# Side-chain substitutions in a nanobody designed against GloC

The surface covered by the nanobody consisted mostly of loops, with a few residues contributed by helices, and it placed aromatic rings among charged and polar groups. It belonged to the hydroxyacylglutathione hydrolase GloC from Pseudomonadota.

Target sequence: MYGFPNVRSFIPDRWLAQGDTVRFGNVELQVLHCPGHTPGHVVFFSDAARLAFVGDVLFKGSVGRTDFPRGDFDALMDSIRLKLWPLGDDVTFISGHGPSSTFGEERKYTPFLSGRFG

Starting nanobody (VHH) sequence: QVQLVESGGGLVQAGGSLRLSCAASRRTDGIIYMAWFRQAPGKEREFVAKINWATGITTYGDSVKGRFTISRDNAEYLVYLQMDSLKPEDTAVYYCAALIAVYRGPRITLNEYWGQGTQVTVSS

Predicted complex (target, then binder):
């Protein structure tokens, strides 16, 4: 993947809100509030690069865990469906761990993300 | 491997009621949802209702809202579907389903489990 830094490790979540824009060098990122893994989790999106930094929200073939005291599985699914899928199937995402994937690949082929459970 | 066993299906007249039950074959950690689906002949499988296992929050398909109620017994690993004001169009095979998490570091693996189904037939 092209060499974007791990933006989450440099910018505290509690200063960022849905719709903010963050500049890091010559890169401009849109901030999306995506709770569920934690209440304050944010995702960074580059529309120019069609690239998202999703932290622990979404993984190839999986999603972030929600069994910690402030986790919320329904909130996480809403975050993915309402905030991430609308960005487009072509968007590549980079997780906090593991391999990358695209929103389209996960939306179509990861069964619990297809909306089958309502 | 968890097995889901449905019971309570049968024949009932329009306007009647029926209660479906679903039991997990053993105690199961990691249940996210328990749910009911149905499939009428010639149609695709349709979501009916789900219950968030931890919170008890319920969600219903549009065609059954106000008539069907999903409920649970956490201690016995049971889920129920109370079906009231039944219509002929409710005729279908009803399936119990579970979405169960296994935690692996920061991520989860989600597995779907399905029962064999129970027939509900609503006569006019």
């Amino acid at each position: 993947m092209y060499g974007f830094p791990n933006v989450r490790s440099f910018i505290p979540d509690r200063w960022l809100a849905q719709g903010d824009t963050v500049r890091f060098g010559n890169v401009e990122l849109q901030v999306l509030h995506c709770p569920g893994h934690t209440p304050g989790h944010v995702v960074f999106f580059s529309d120019a690069a069609r690239l998202a930094f999703v932290g622990d929200v979404l993984f190839k073939g999986s999603v972030g865990r929600t069994d910690f005291p402030r986790g919320d599985f329904d909130a996480l699914m809403d975050s993915i469906r309402l905030k991430l899928w609308p960005l487009g199937d072509d968007v590549t995402f980079i997780s906090g761990h593991g391999p990358s994937s695209t929103f389209g690949e996960e939306r179509k082929y990861t069964p619990f993300l297809s909306g089958r459970f309502g | 491997q968890v097995q889901l066993v449905e019971s309570g299906g049968g024949l009932v007249q329009a306007g009647g009621s029926l209660r479906l039950s679903c039991a997990a074959s053993r105690r199961t950690d990691g249940i996210i949802y328990m749910a009911w689906f149905r499939q009428a002949p010639g149609k695709e499988r349709e979501f009916v209702a789900k219950i968030n296992w931890a919170t008890g929050i319920t969600t219903y398909g549009d065609s059954v809202k106000g008539r069907f109620t999903i409920s649970r017994d956490n201690a016995e690993y049971l889920v129920y579907l109370q079906m009231d004001s039944l219509k002929p169009e409710d005729t279908a095979v009803y399936y119990c389903a579970a979405l169960i998490a296994v935690y692996r570091g920061p991520r989860i693996t989600l597995n779907e489990y399905w029962g064999q189904g129970t027939q509900v037939t609503v006569s006019s």

Residues were numbered sequentially along each chain, without an antibody numbering scheme. All structures and outcomes came from computation, and none was measured in an assay. Each trial was compared with the parent sequence, meaning the best design up to that point, and every substitution was made in the binder.

## 1. L99K

Replacing leucine with lysine at CDR3 position 99 made predicted affinity far lower, and the parent was kept. The leucine had rested against three target phenylalanines, F73, F112 and F117, whereas the variant could not be placed on the target with confidence. Burying a charge among these rings was probably too costly.

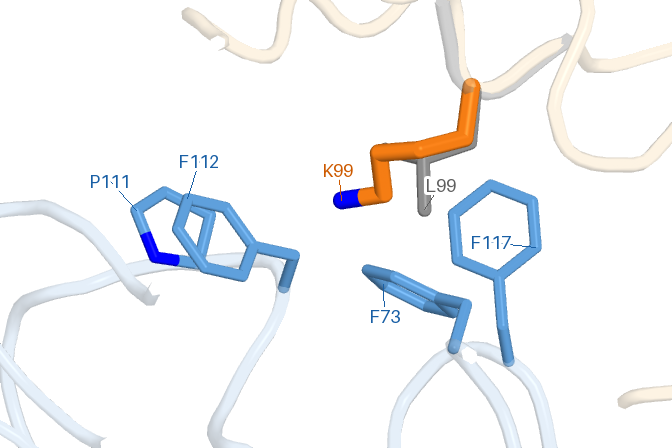
L99K laid onto the parent's pose near target F73, F112 and F117, with the old side chain gray, the new one orange and target residues blue. Here and below, any dashes link polar atoms that lie close in one sampled model; the description keeps to bonds found in a majority of the models.

## 2. A97K

A97K, at the base of CDR3, was strongly disfavored by the calculation and was discarded. The alanine's methyl group had touched target F117, and with lysine no reliable complex emerged. A long, charged side chain presumably found neither room nor a polar partner beside that ring.

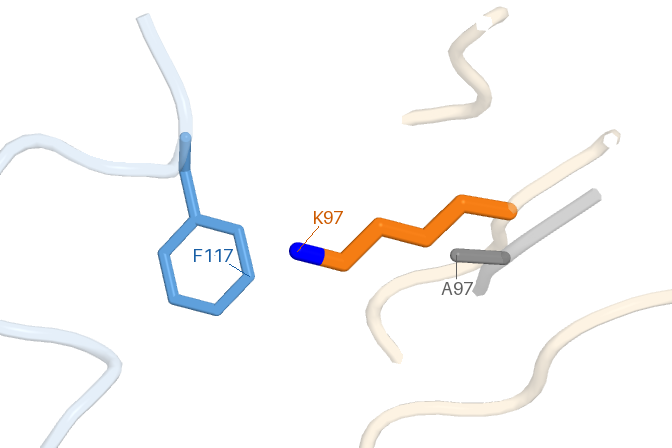
A97K beside target F117.

## 3. Y103V

The CDR3 substitution Y103V left predicted affinity about the same, so tyrosine stayed. The tyrosine had lain against target R65 and D67, while valine reached only R65. This suggested that the aromatic ring and its contact with D67 were dispensable.

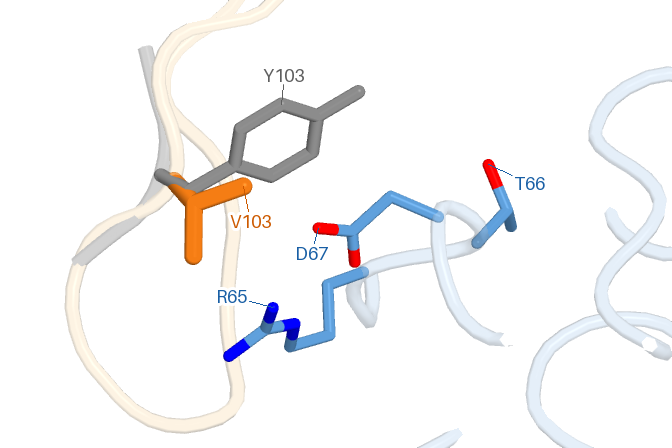
Y103V with target R65, T66 and D67.

## 4. P106Y

P106Y in CDR3 gave a better predicted binder, which became the parent sequence. Proline had contacted target F59 and H97 and shared a backbone hydrogen bond with target R65. Tyrosine kept the first two contacts but lost the bond, and binder I108 also lost its backbone bond to target V63 and its packing with R65 and F73. The broader aromatic face may have suited F59 and H97, although the contacts alone did not explain the gain.

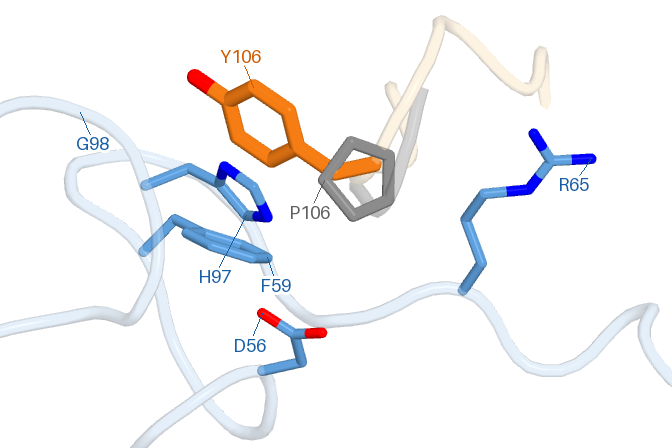
P106Y with target F59, R65 and H97.

## 5. Y103R

With Y103R, predicted affinity was lower, and the substitution was dropped. Arginine still lay along target R65 but lost the tyrosine's contact with D67, and binder G105 lost its backbone hydrogen bond to R65. Since valine had done without D67, the likelier cause was repulsion between the two neighboring arginines.

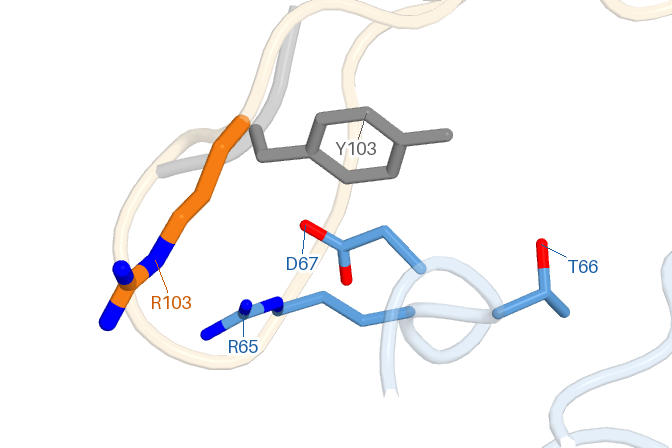
Y103R with target R65, T66 and D67.

## 6. Y103W

Tryptophan at the same CDR3 position, Y103W, produced a poorer predicted binder and was not retained. It contacted target R65 and D67 just as tyrosine had, so the contacts offered no explanation. Its greater bulk may have been awkward at a site where the small valine was tolerated.

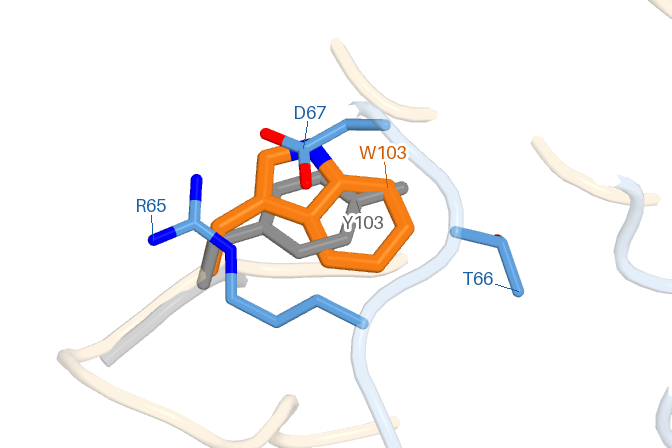
Y103W with target R65, T66 and D67.

## 7. N111D

The calculation was essentially indifferent to N111D in CDR3, and the parent stood. Neither asparagine nor aspartate made a persistent contact with the target, which probably left the added charge little to act on. Binder I108 regained its earlier contacts with target V63, R65 and F73, without evident benefit.

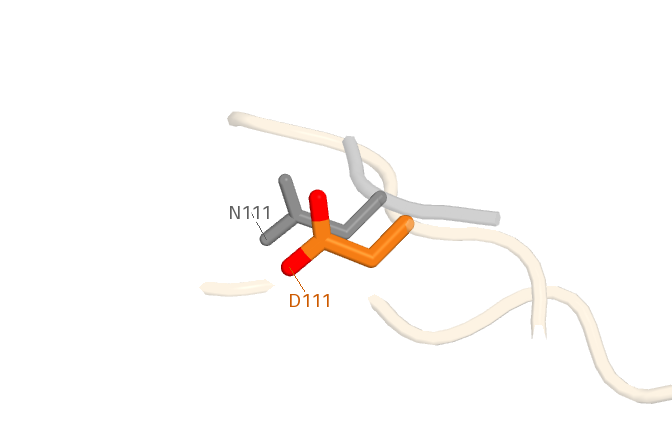
N111D, with no target residue close enough to be drawn.

## 8. K50R

K50R in CDR2 made no appreciable difference to predicted affinity and was not adopted. Lysine had hydrogen-bonded to the backbone of target F117. Arginine kept that bond, added one to the backbone of target G118 and formed a salt bridge with target D74. It also approached the positively charged target R81, which may have offset these gains.

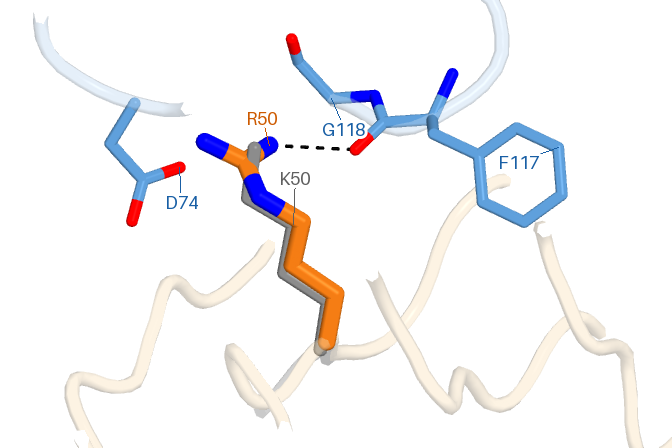
K50R with target D74, F117 and G118.

## 9. A35I

The CDR1 variant A35I was about as good a predicted binder as the parent, which remained in place. Isoleucine touched target F117 as alanine had, but binder Y33 and A97 lost their contacts with that ring. The larger side chain seemed to redistribute the packing around F117 without improving it.

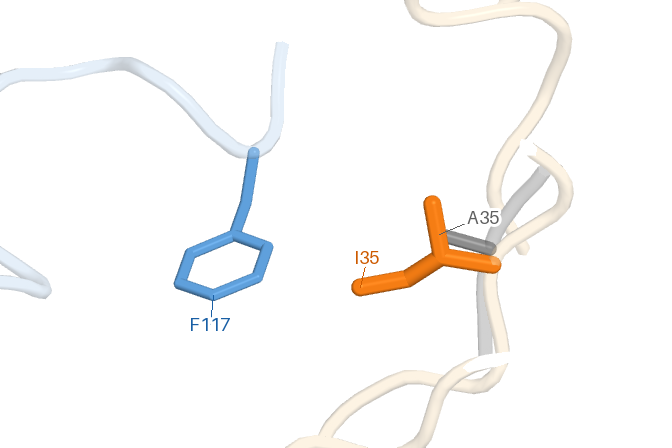
A35I beside target F117.

## 10. Y33S

Predicted affinity fell sharply with Y33S in CDR1, and tyrosine was kept. It had packed against target F73, D74 and F117 while hydrogen-bonding to D74, and the serine variant yielded no dependable pose. Serine retained a hydroxyl but was probably too short to bridge these residues or replace the ring's packing.

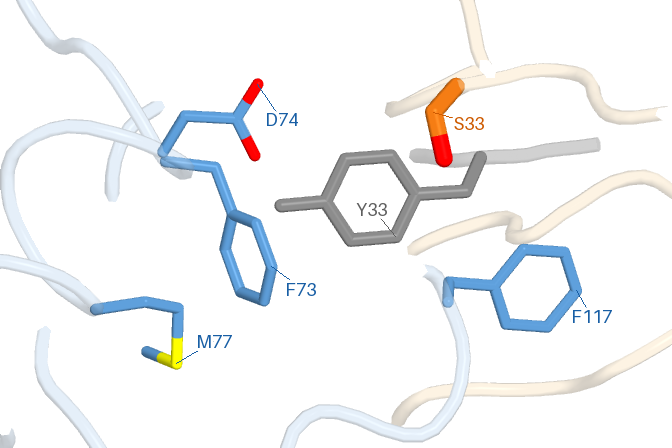
Y33S with target F73, D74 and F117.

## 11. R107S, I108L and N111D

Three CDR3 substitutions, R107S, I108L and N111D, were together favored by the calculation and all entered the parent sequence. Binder R107 had made no steady contact in the parent, whereas serine touched target F59 and hydrogen-bonded to target S62. Isoleucine had contacted target V63 and bonded through its backbone to S62. Leucine instead formed a backbone hydrogen bond with V63 and packed against target V63, G64, R65 and F73. Position 111 stayed out of contact.

A closer fit along this target loop was a plausible cause. N111D alone had been neutral, but the gain could not be assigned to any single substitution.

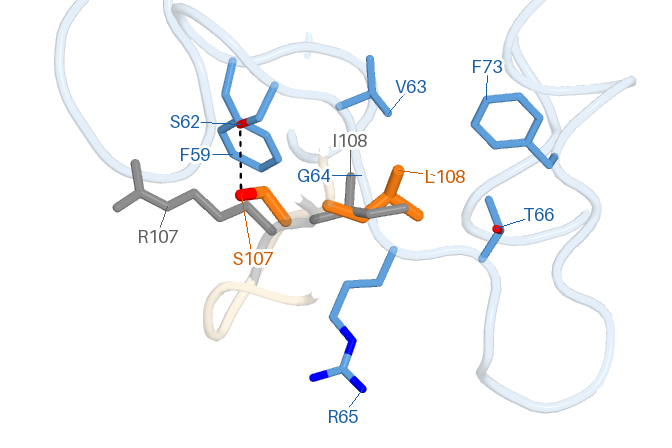
R107S and I108L with target F59, S62, V63, G64, R65 and F73.

## 12. G105P

G105P in CDR3 raised predicted affinity and was carried forward. Glycine had made a backbone hydrogen bond to target R65. Proline only grazed that residue, and the backbone of binder R104 formed a bond to it instead. Because proline restricts backbone rotation, it may have held the loop in a suitable shape.

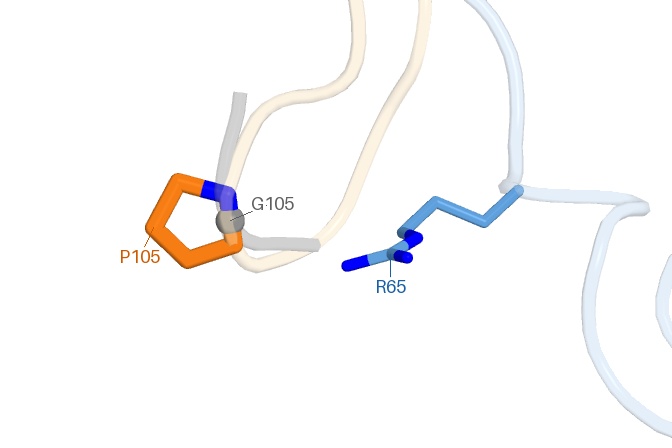
G105P beside target R65.

## 13. L108N

L108N in CDR3 made a much poorer predicted binder and was rejected. Leucine had packed against target V63, R65 and F73. Asparagine lost that packing, although it made hydrogen bonds with target S62 and the V63 backbone, and binder Y106 and S107 both lost contact with target F59. Polar bonds apparently could not replace a nonpolar side chain here.

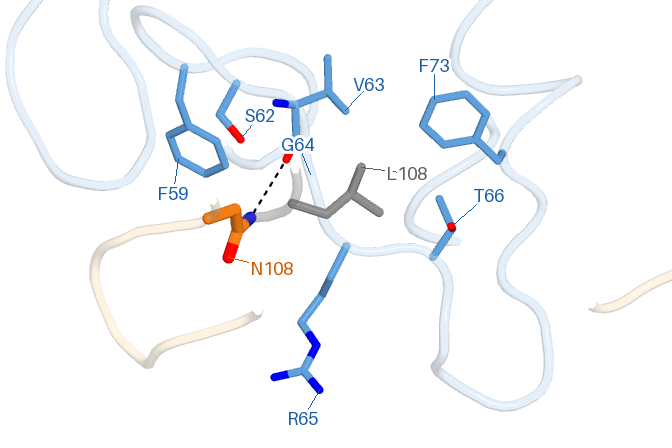
L108N with target F59, S62, V63, R65 and F73.

## 14. L108M

With methionine at this position, L108M, predicted affinity was higher, and the variant became the parent. Methionine preserved the leucine's backbone hydrogen bond with target V63 and its packing with V63, R65 and F73, while also reaching target G64 and T66. Its long, unbranched and flexible side chain probably followed the target loop more closely.

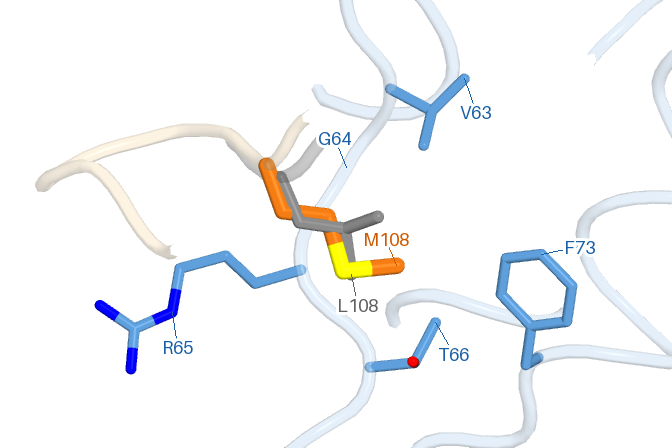
L108M with target V63, G64, R65, T66 and F73.

## 15. L99G

The calculation disfavored L99G in CDR3, so leucine remained. It had contacted target F73 and F117 in this parent, whereas glycine made no lasting contact. Binder Y33 also lost its hydrogen bond and packing with target D74, which paired with binder K50 instead. Together with the lysine result, this suggested that the position needed nonpolar bulk, and that leaving it empty was less harmful than charging it.

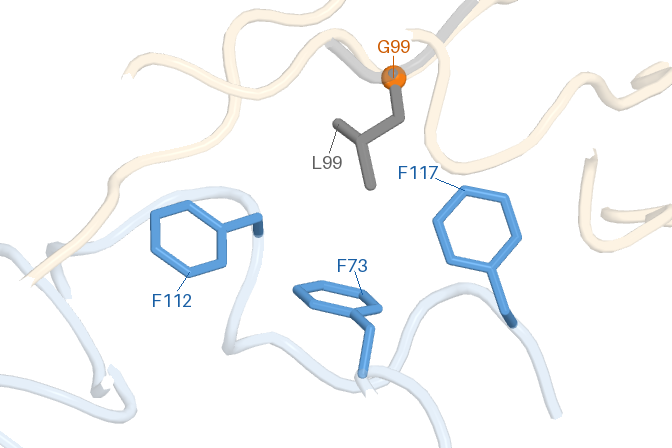
L99G with target F73, F112 and F117.

## 16. Y106P

Restoring the original CDR3 proline through Y106P lowered predicted affinity, and the parent was unchanged. Both residues contacted target F59 and H97, but with proline, binder R104 lost its backbone hydrogen bond to target R65. Tyrosine had now been preferred in two sequence backgrounds, perhaps because its ring complemented these target rings better.

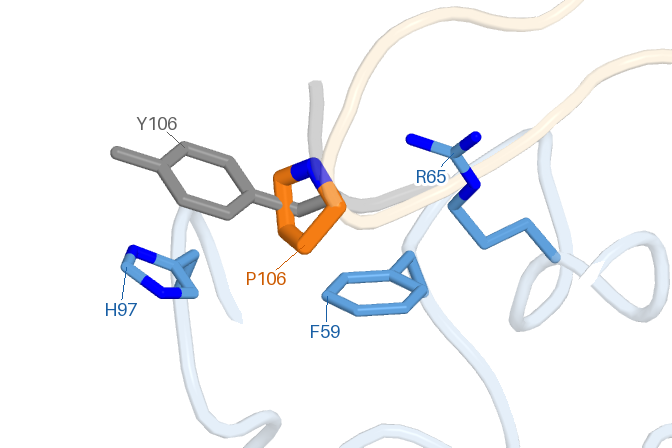
Y106P with target F59, R65 and H97.

## 17. M108I

M108I, which returned another CDR3 position to its starting residue, was heavily disfavored by the calculation and was set aside. Isoleucine kept the backbone bond with target V63 and the packing with V63, R65 and F73, but lacked methionine's contacts with G64 and T66. Binder Y103 and R104 also lost their interactions with target R65. Hydrophobicity alone was evidently insufficient, and branching next to the backbone may have spoiled the fit in this remodeled loop.

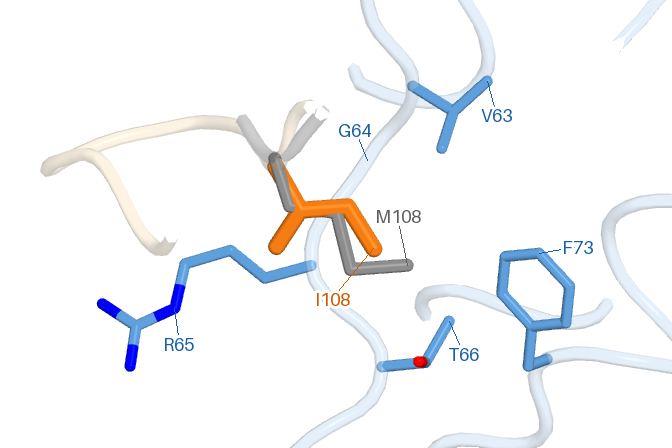
M108I with target V63, G64, R65, T66 and F73.

## 18. R104G

Predicted affinity was essentially unchanged by R104G in CDR3, and arginine was retained. Glycine made the same backbone hydrogen bond to target R65. An interaction carried by the main chain apparently had little need of the side chain.

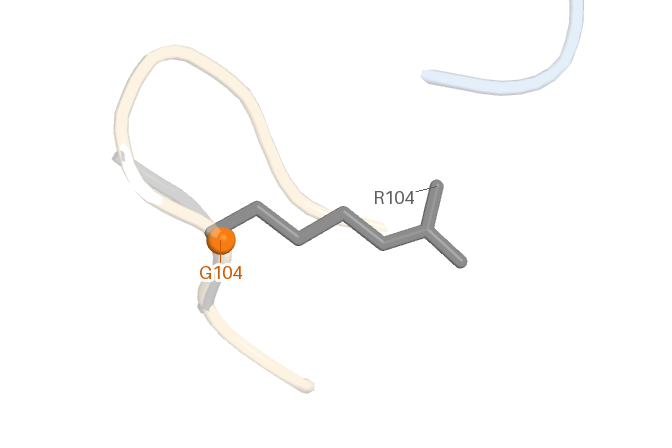
R104G, with no target residue close enough to be drawn.

## The final design and the preferences of the target

The best design was the one produced in trial 14. It differed from the start by G105P, P106Y, R107S, I108M and N111D, all in CDR3, and was a far better predicted binder, with a confidently modeled interface.

Final nanobody sequence: QVQLVESGGGLVQAGGSLRLSCAASRRTDGIIYMAWFRQAPGKEREFVAKINWATGITTYGDSVKGRFTISRDNAEYLVYLQMDSLKPEDTAVYYCAALIAVYRPYSMTLDEYWGQGTQVTVSS

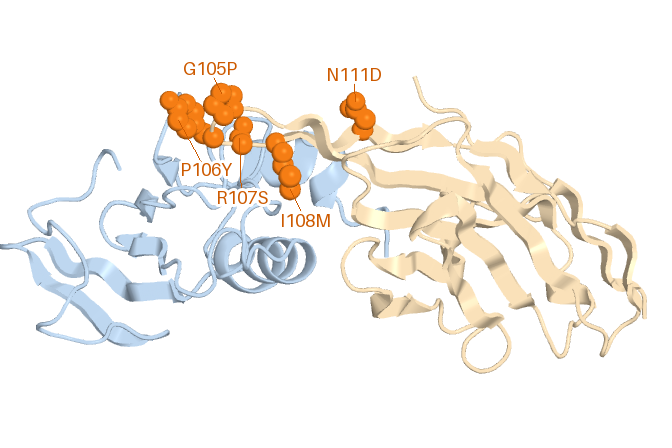
The whole final complex, with the target pale blue, the binder pale orange and the side chains that differ from the start shown as orange spheres.

The predictions favored a binder that covered two neighboring regions. Around target F73 and F117, they favored an aromatic side chain with a hydroxyl for target D74 at binder position 33, nonpolar bulk at 99, and alanine over lysine at 97. Binder L110 and the salt bridge from binder E112 to target R116 also lay in this region but were never varied.

Along the target loop from F59 to D67, the predictions favored a long, flexible, nonpolar side chain at binder position 108, with methionine the best of those tried. They also favored tyrosine at 106, against target F59 and H97, and proline at 105. Serine at 107 bonded to target S62, although its own contribution was not isolated. Binder positions 35, 50, 104 and 111 tolerated the alternatives tried, with no predicted gain.

The choices to avoid, according to the calculations, were lysine at binder position 97 or 99, loss of bulk at 33 or 99, arginine or tryptophan at 103, proline at 106, and asparagine or isoleucine at 108. Added hydrogen bonds and salt bridges did not reliably raise predicted affinity, which appeared to depend more on well-shaped nonpolar and aromatic packing.